A binder for this site on the bacterial protein barstar (barnase inhibitor) faces a mixed chemical surface. A helical stretch sets acidic side chains among hydrophobic ones, and the neighboring loops add more nonpolar groups along with backbone atoms able to form hydrogen bonds. Burying nonpolar surface is generally favorable, whereas taking a polar group out of water carries a cost unless it finds a partner. The problem is to decide which chemistry belongs at each position of the binder, here a nanobody.

Target sequence: MGLYLCVFDDGDELEGVEVGSYADFGFFRDSVTELLEGGKTGDKYPTLILHSDCDGEWTLAECERLKGELEDISAKFRDLPAIQYQSDWQRHVAHFLGLKPTCLYDSFIDVDGEPVLERLSRLCSVAIQSGQSIVFQ

Starting nanobody: EVKLVESGGGLVQPGGSLRLSCAASGSGFLTVSMGWYRQTPGKQRDLVADIGFGGSTNYGDSVKGRFTISRDNTKNTVYLQMNSLKPEDTAVYYCYGRDLGRVEYWGQGTQVTVSS

The two are predicted to dock like this:
Amino acid sequence: MGLYLCVFDDGDELEGVEVGSYADFGFFRDSVTELLEGGKTGDKYPTLILHSDCDGEWTLAECERLKGELEDISAKFRDLPAIQYQSDWQRHVAHFLGLKPTCLYDSFIDVDGEPVLERLSRLCSVAIQSGQSIVFQ
Amino acid sequence: EVKLVESGGGLVQPGGSLRLSCAASGSGFLTVSMGWYRQTPGKQRDLVADIGFGGSTNYGDSVKGRFTISRDNTKNTVYLQMNSLKPEDTAVYYCYGRDLGRVEYWGQGTQVTVSS
């Protein structure tokens, strides 16, 4: 159904994030490009933006770069105003959990209602700590 | 609901100046591009000027050097300083905005008339 990102250790899942649809993830990445890269795709955040969904993973080295990119994006999005949740499923999750976005950072949520930026950063940390890659499922 | 609220239009003599402003009212949105188009009867809307979130500007050829666009991202407001106005600048000026979701918003238009 949607985009699922995970870290495995010996066949066991250590951490996983279901972001939503590929379109939801595309909107998140497009928002980074339009607001923080001046429309120059991947100019500042190449690990997040230029990674093809066909690659199937972010390697350990890529996770270290990605974590740095996500930290910078997170800081900047916290200083930008909130937008409405863009898809019906996001609005339903937010309604069920009583969520309201407070800034751009928490305007992009995963299927559990957590900010995508926070979940991706945590996934990078798990990958780095375990010496593993992030796998696209 | 997002609404674009325009102000500053009116009647001015040739060689005069006007300043248009347009504020995006509402919450839960963020405009990436804002600007101005103008239209005379029987013609298509023409770009006057637009400005991106990061401040990059684009101007129509007939207004370069005379008009200046600027924006205040904290207020979702765009300004158009129009100097050295000519009768050819007479038109309805429409505020335009595009948000992250590629949704376009248009103001109701404000008349600018340059006449002696």

All structures and binding effects described here come from computation, and none is an experimental measurement. Residues are numbered sequentially along each chain, without an antibody numbering scheme.

In the starting model, the nanobody's first binding loop, CDR1, places L30 against target L35 and P81 and V32 against target E34, while its G28 forms a backbone-to-backbone hydrogen bond with target Q84. In CDR2, F53 lies against target L35 and L80. In CDR3, R98 forms a salt bridge with target E34, and L100 contacts target F27, S31, L35 and I83. Each variant is built on and compared with the best design so far, called the reference. Substitutions are always in the nanobody.

## Variant 1: L30A

L30A is predicted to bind far worse than the starting design. Leucine reaches target L35 and P81, whereas the alanine variant has no reliable docked arrangement. A methyl group is probably too short to cover these nonpolar residues.

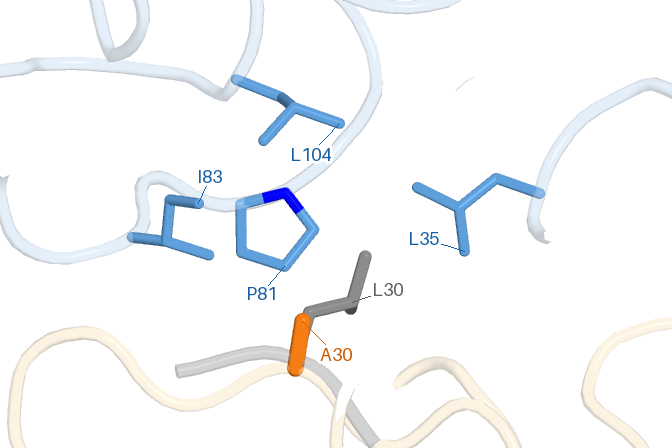
L30A is overlaid on the earlier design's pose, with the old side chain in gray, the new one in orange, and target L35, P81, I83 and L104 in blue. These views use one predicted model apiece and draw its polar contacts as dashes; some don't hold up in repeat predictions, and the text doesn't count them.

## Variant 2: F53M

With F53M, predicted binding is also much worse. The phenylalanine rests against target L35 and L80, and with methionine the complex cannot be placed with confidence. Both side chains are hydrophobic, so the flat, rigid shape of the ring may matter as well.

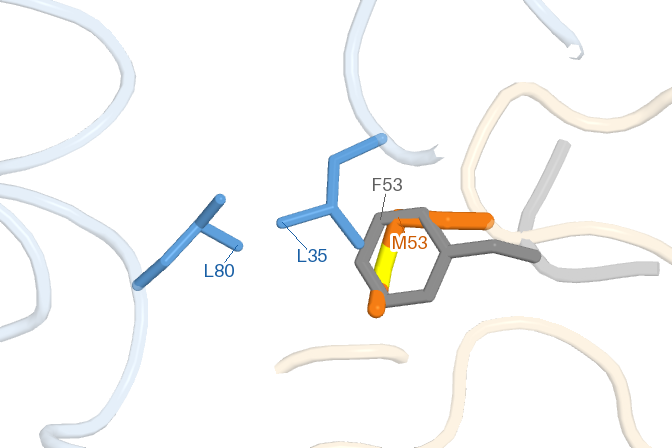
F53M is shown with target L35 and L80.

## Variant 3: L30I + F53Y

L30I + F53Y is predicted to bind better and becomes the reference. Isoleucine keeps the leucine's contacts with target L35 and P81 and also reaches I83 and L104. Tyrosine retains the ring contacts with target L35 and L80. Elsewhere, nanobody R102 gains a salt bridge to target D30. Fuller nonpolar packing is a plausible explanation, but neither substitution can be credited alone.

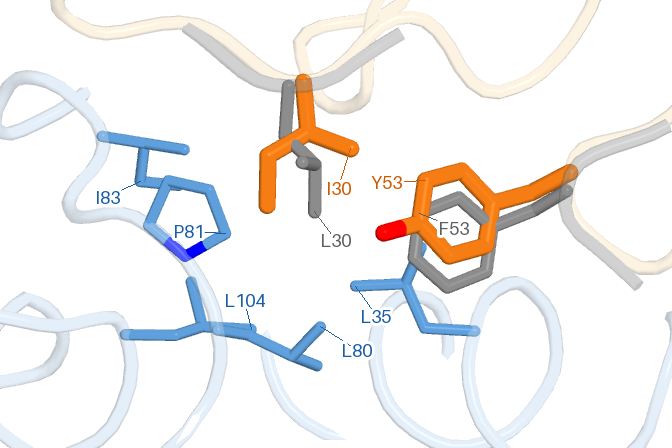
L30I + F53Y is shown with target L35, L80, P81, I83 and L104.

## Variant 4: G28E

The prediction for G28E is much worse binding. The glycine's backbone hydrogen bond to target Q84 disappears, and glutamate only grazes target A82 and I83. A carboxylate may be poorly accommodated beside these nonpolar residues, disturbing the pairing of the backbones.

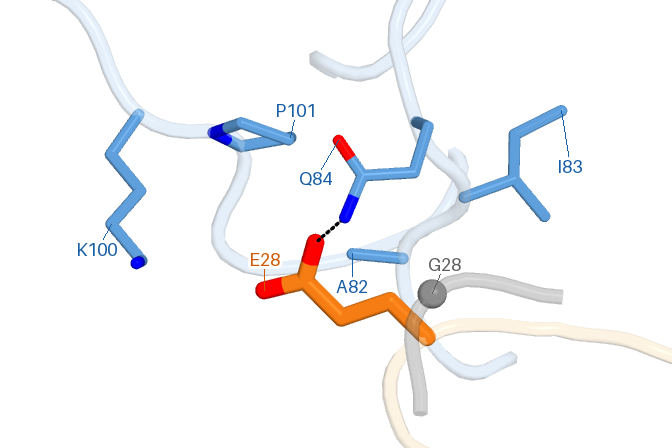
G28E is shown with target A82, I83, Q84, K100 and P101.

## Variant 5: G101R

G101R is predicted to bind about as well as the reference and is not carried forward. Glycine makes only glancing contact with target F27 and Q86, while arginine lies against both. The added contact may be offset by the cost of restraining a long, flexible side chain.

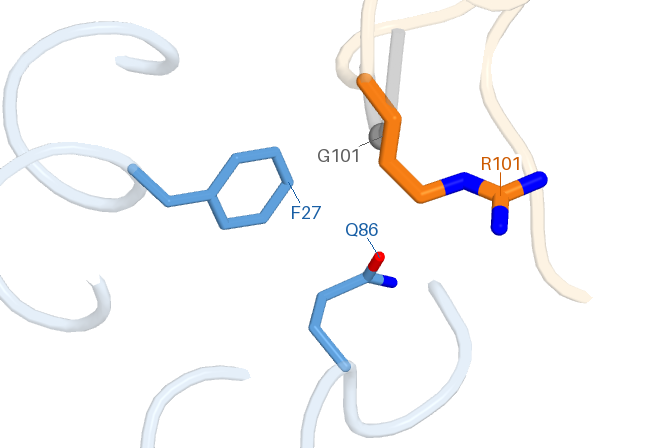
G101R is shown with target F27 and Q86.

## Variant 6: R98G + R102V

Together, R98G + R102V are expected to make binding far worse. In the reference, nanobody R98 pairs with target E34 and nanobody R102 with target D30. The variant has neither positive charge and yields no dependable model of the complex. Charge pairing with the acidic helix probably contributes, although the two losses cannot be weighed separately.

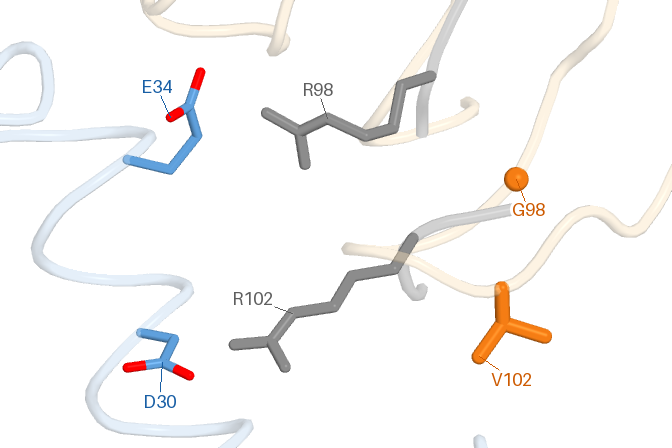
R98G + R102V is shown with target D30 and E34.

## Variant 7: I30T

I30T is predicted to bind much worse. Isoleucine fits among target L35, P81, I83 and L104, but the threonine variant's placement is uncertain. Threonine shares isoleucine's branching next to the backbone, yet is smaller and bears a hydroxyl. Branching alone therefore seems insufficient without nonpolar bulk.

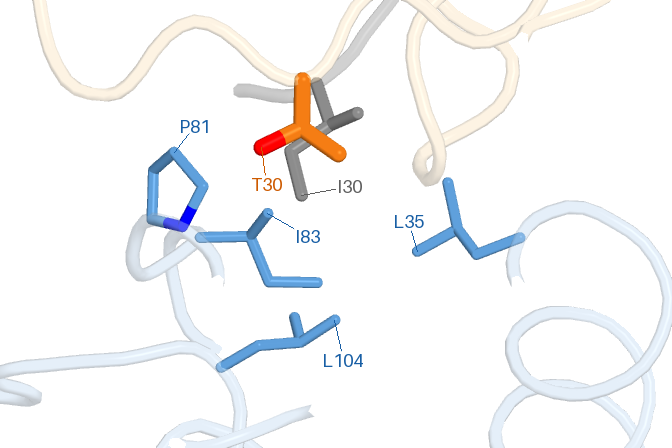
I30T is shown with target L35, P81, I83 and L104.

## Variant 8: F29Y + L100R

For F29Y + L100R, modelled binding is far worse. In the reference, nanobody F29 only brushes target A82 and I83, while nanobody L100 nestles against target F27, S31, L35 and I83. No trustworthy pose emerges for the variant. Putting a charge into the leucine's largely nonpolar surroundings is the likelier cause, though the tyrosine may contribute.

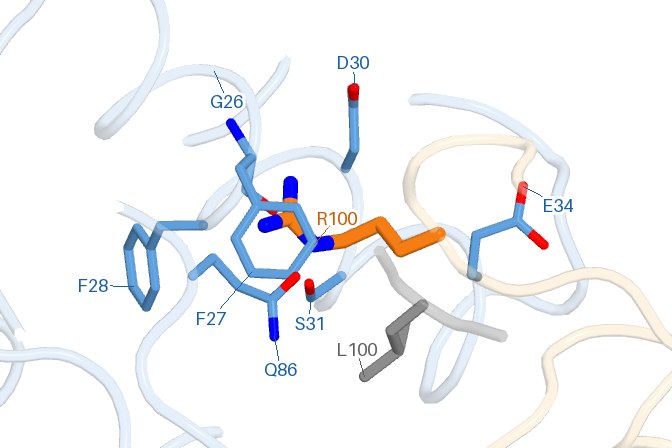
L100R is overlaid on the earlier design's pose, with target G26, F27, F28, D30, S31, E34 and Q86.

## Variant 9: I30Y

I30Y is predicted to bind worse, by less than the threonine variant. Tyrosine preserves the isoleucine's contacts with target L35, P81, I83 and L104 and adds a hydrogen bond to the backbone of P81. However, nanobody Y53 loses contact with target L80. The larger ring may shift the surrounding fit at a cost that the new hydrogen bond does not repay.

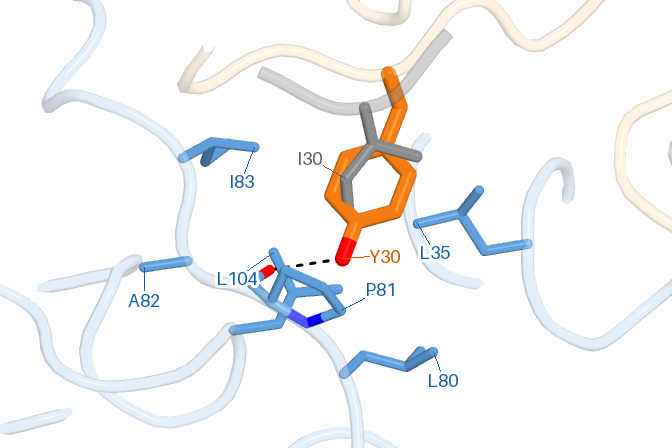
I30Y is shown with target L35, L80, P81, A82, I83 and L104.

## Variant 10: R98L + G101D

The pair R98L + G101D gives worse predicted binding. Leucine gives up the arginine's salt bridge to target E34 and finds no lasting contact of its own. Aspartate rests against target Q86, where glycine only skimmed F27 and Q86. The bridge from nanobody R102 to target D30 also disappears. Making CDR3 less positive probably suits the acidic helix poorly, though the share of each substitution is unknown.

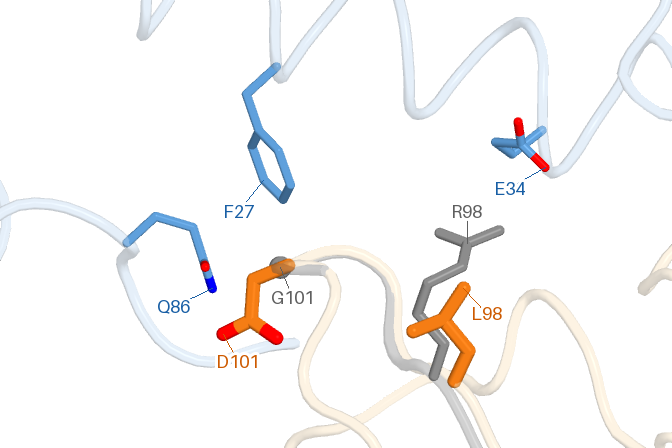
R98L + G101D is shown with target F27, E34 and Q86.

## Variant 11: Y53S + L100Q

Y53S + L100Q is predicted to bind far worse. It replaces the ring against target L35 and L80 and the leucine against target F27, S31, L35 and I83 with polar groups, and the resulting complex is too uncertain to assign contacts. Either loss of hydrophobic packing, or both, could be responsible.

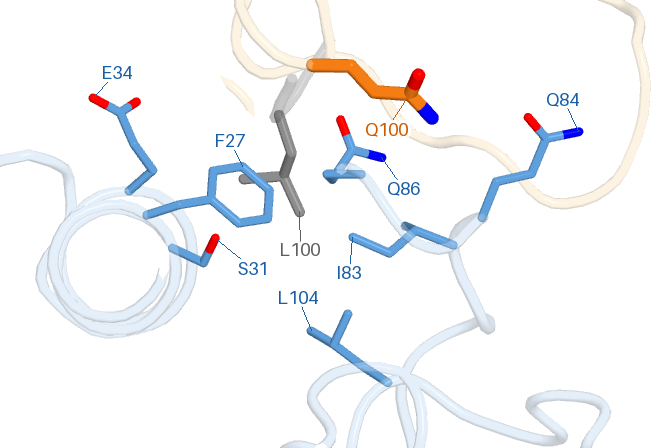
L100Q is overlaid on the earlier design's pose, with target F27, S31, E34, I83, Q84, Q86 and L104.

## Variant 12: S33T

S33T is predicted to bind better, and it joins L30I and F53Y in the reference. Neither serine nor threonine makes steady contact with the target, so the contacts do not explain the gain. An effect on the shape of CDR1 is possible but remains conjecture.

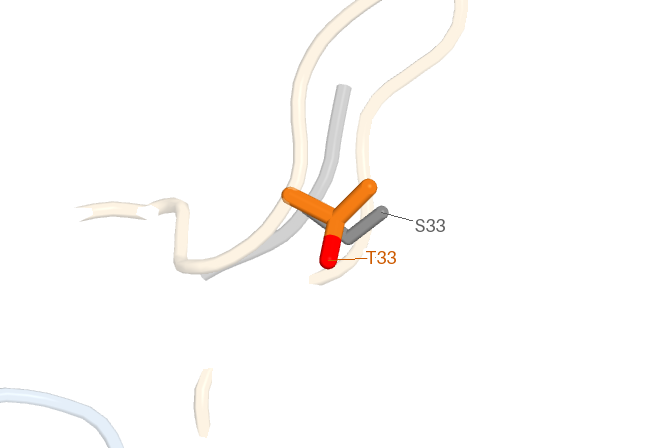
S33T is shown with no target residue near enough to be drawn.

## Variant 13: I30Q

Much worse binding is predicted for I30Q. Glutamine retains the contact with target L35 but loses those that isoleucine makes with P81, I83 and L104. It has length but ends in a polar amide, which supports the inference that this cluster prefers a hydrocarbon side chain of moderate size.

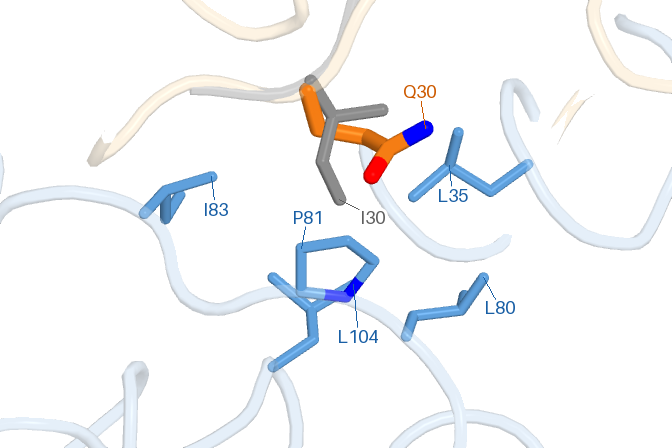
I30Q is shown with target L35, L80, P81, I83 and L104.

## Variant 14: Y53A

Y53A is predicted to bind far worse. In the current reference, the tyrosine's packing partner is target L35, and alanine makes only slight contact with that residue and target E34. Made alone, this substitution points to the ring as an important source of packing, in agreement with the methionine variant.

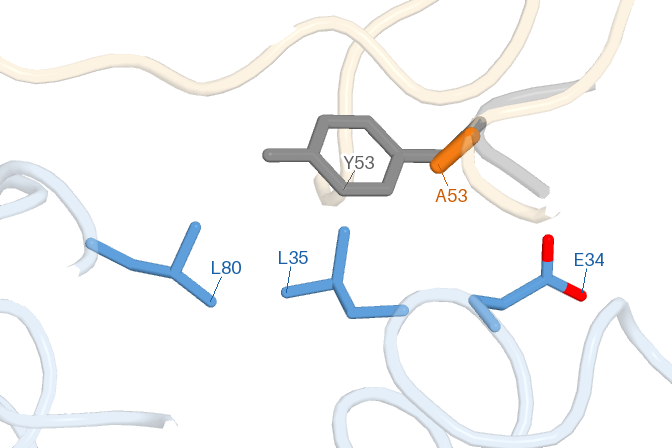
Y53A is shown with target E34, L35 and L80.

## Variant 15: Y53G + S56T

With Y53G + S56T, the computed result is much worse binding. Glycine loses the tyrosine's contact with target L35 and gains nothing in its place. Threonine just reaches target G38, whereas serine has no persistent contact. Given the alanine result, removal of the ring is probably enough to explain the decline, and the effect of S56T remains unresolved.

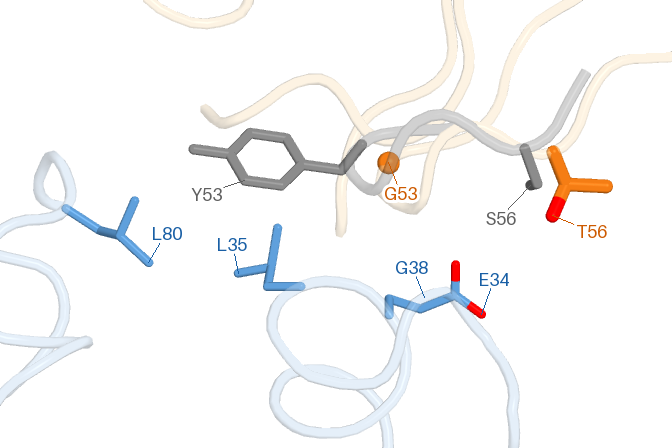
Y53G + S56T is shown with target E34, L35, G38 and L80.

## Variant 16: G28L + G52N

G28L + G52N is predicted to bind better and becomes the reference. Leucine preserves the glycine's backbone hydrogen bond to target Q84 and adds packing against target A82, I83 and Q84. At position 52, where glycine has no stable contact, asparagine forms a hydrogen bond to the backbone of target G38. Nanobody F29 also gains a backbone-to-backbone hydrogen bond with target A82.

Position 28 thus has room for a side chain, suggesting that glutamate's difficulty lies in its charge more than its size. The gain cannot be divided between the two substitutions.

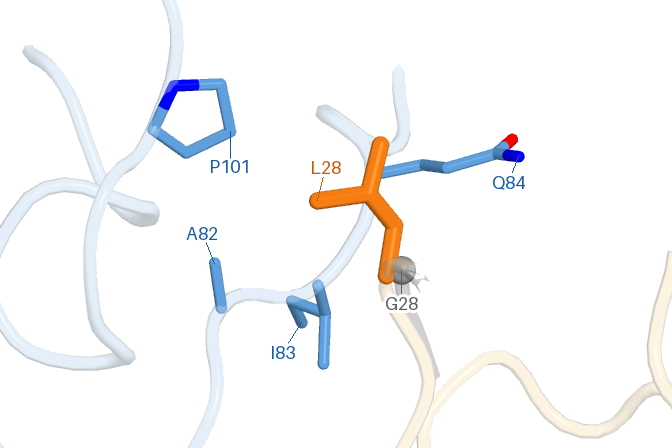
G28L is shown with target A82, I83, Q84 and P101.

## What the predictions favor

The best design overall carries G28L + L30I + S33T + G52N + F53Y. It is predicted to bind far better than the starting nanobody, and its interface is modelled with confidence.

Final nanobody: EVKLVESGGGLVQPGGSLRLSCAASGSLFITVTMGWYRQTPGKQRDLVADINYGGSTNYGDSVKGRFTISRDNTKNTVYLQMNSLKPEDTAVYYCYGRDLGRVEYWGQGTQVTVSS

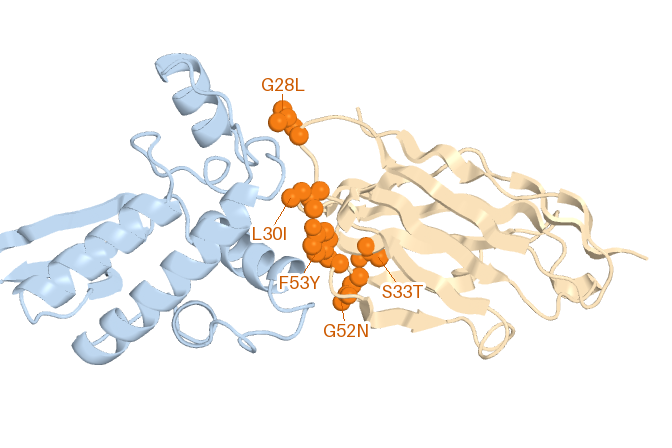
The whole final complex is shown with the target in pale blue, the nanobody in pale orange, and side chains that differ from the start as orange spheres.

The predictions favor a hydrophobic center built around target L35 by nanobody positions 30, 53 and 100. Position 30 suits a medium aliphatic side chain, with isoleucine also reaching target P81, I83 and L104. Position 53 suits an aromatic ring. Leucine at 100 covers target F27, S31 and I83, although its importance is inferred only from paired substitutions.

Around this center, the favored design pairs the backbone of nanobody L28 and F29 with target Q84 and A82, and directs nanobody N52 toward the backbone of target G38. Threonine is preferred at 33 for reasons the contacts do not reveal. Positive charge in CDR3 appears to complement the acidic helix: nanobody R102 bridges to target D30, and R98 is best retained, even though its bridge to target E34 is not among the final contacts.

The predictions argue against small, polar or oversized residues at 30, loss of the ring at 53, polar or charged replacements at 100, glutamate at 28, and removal of the CDR3 arginines.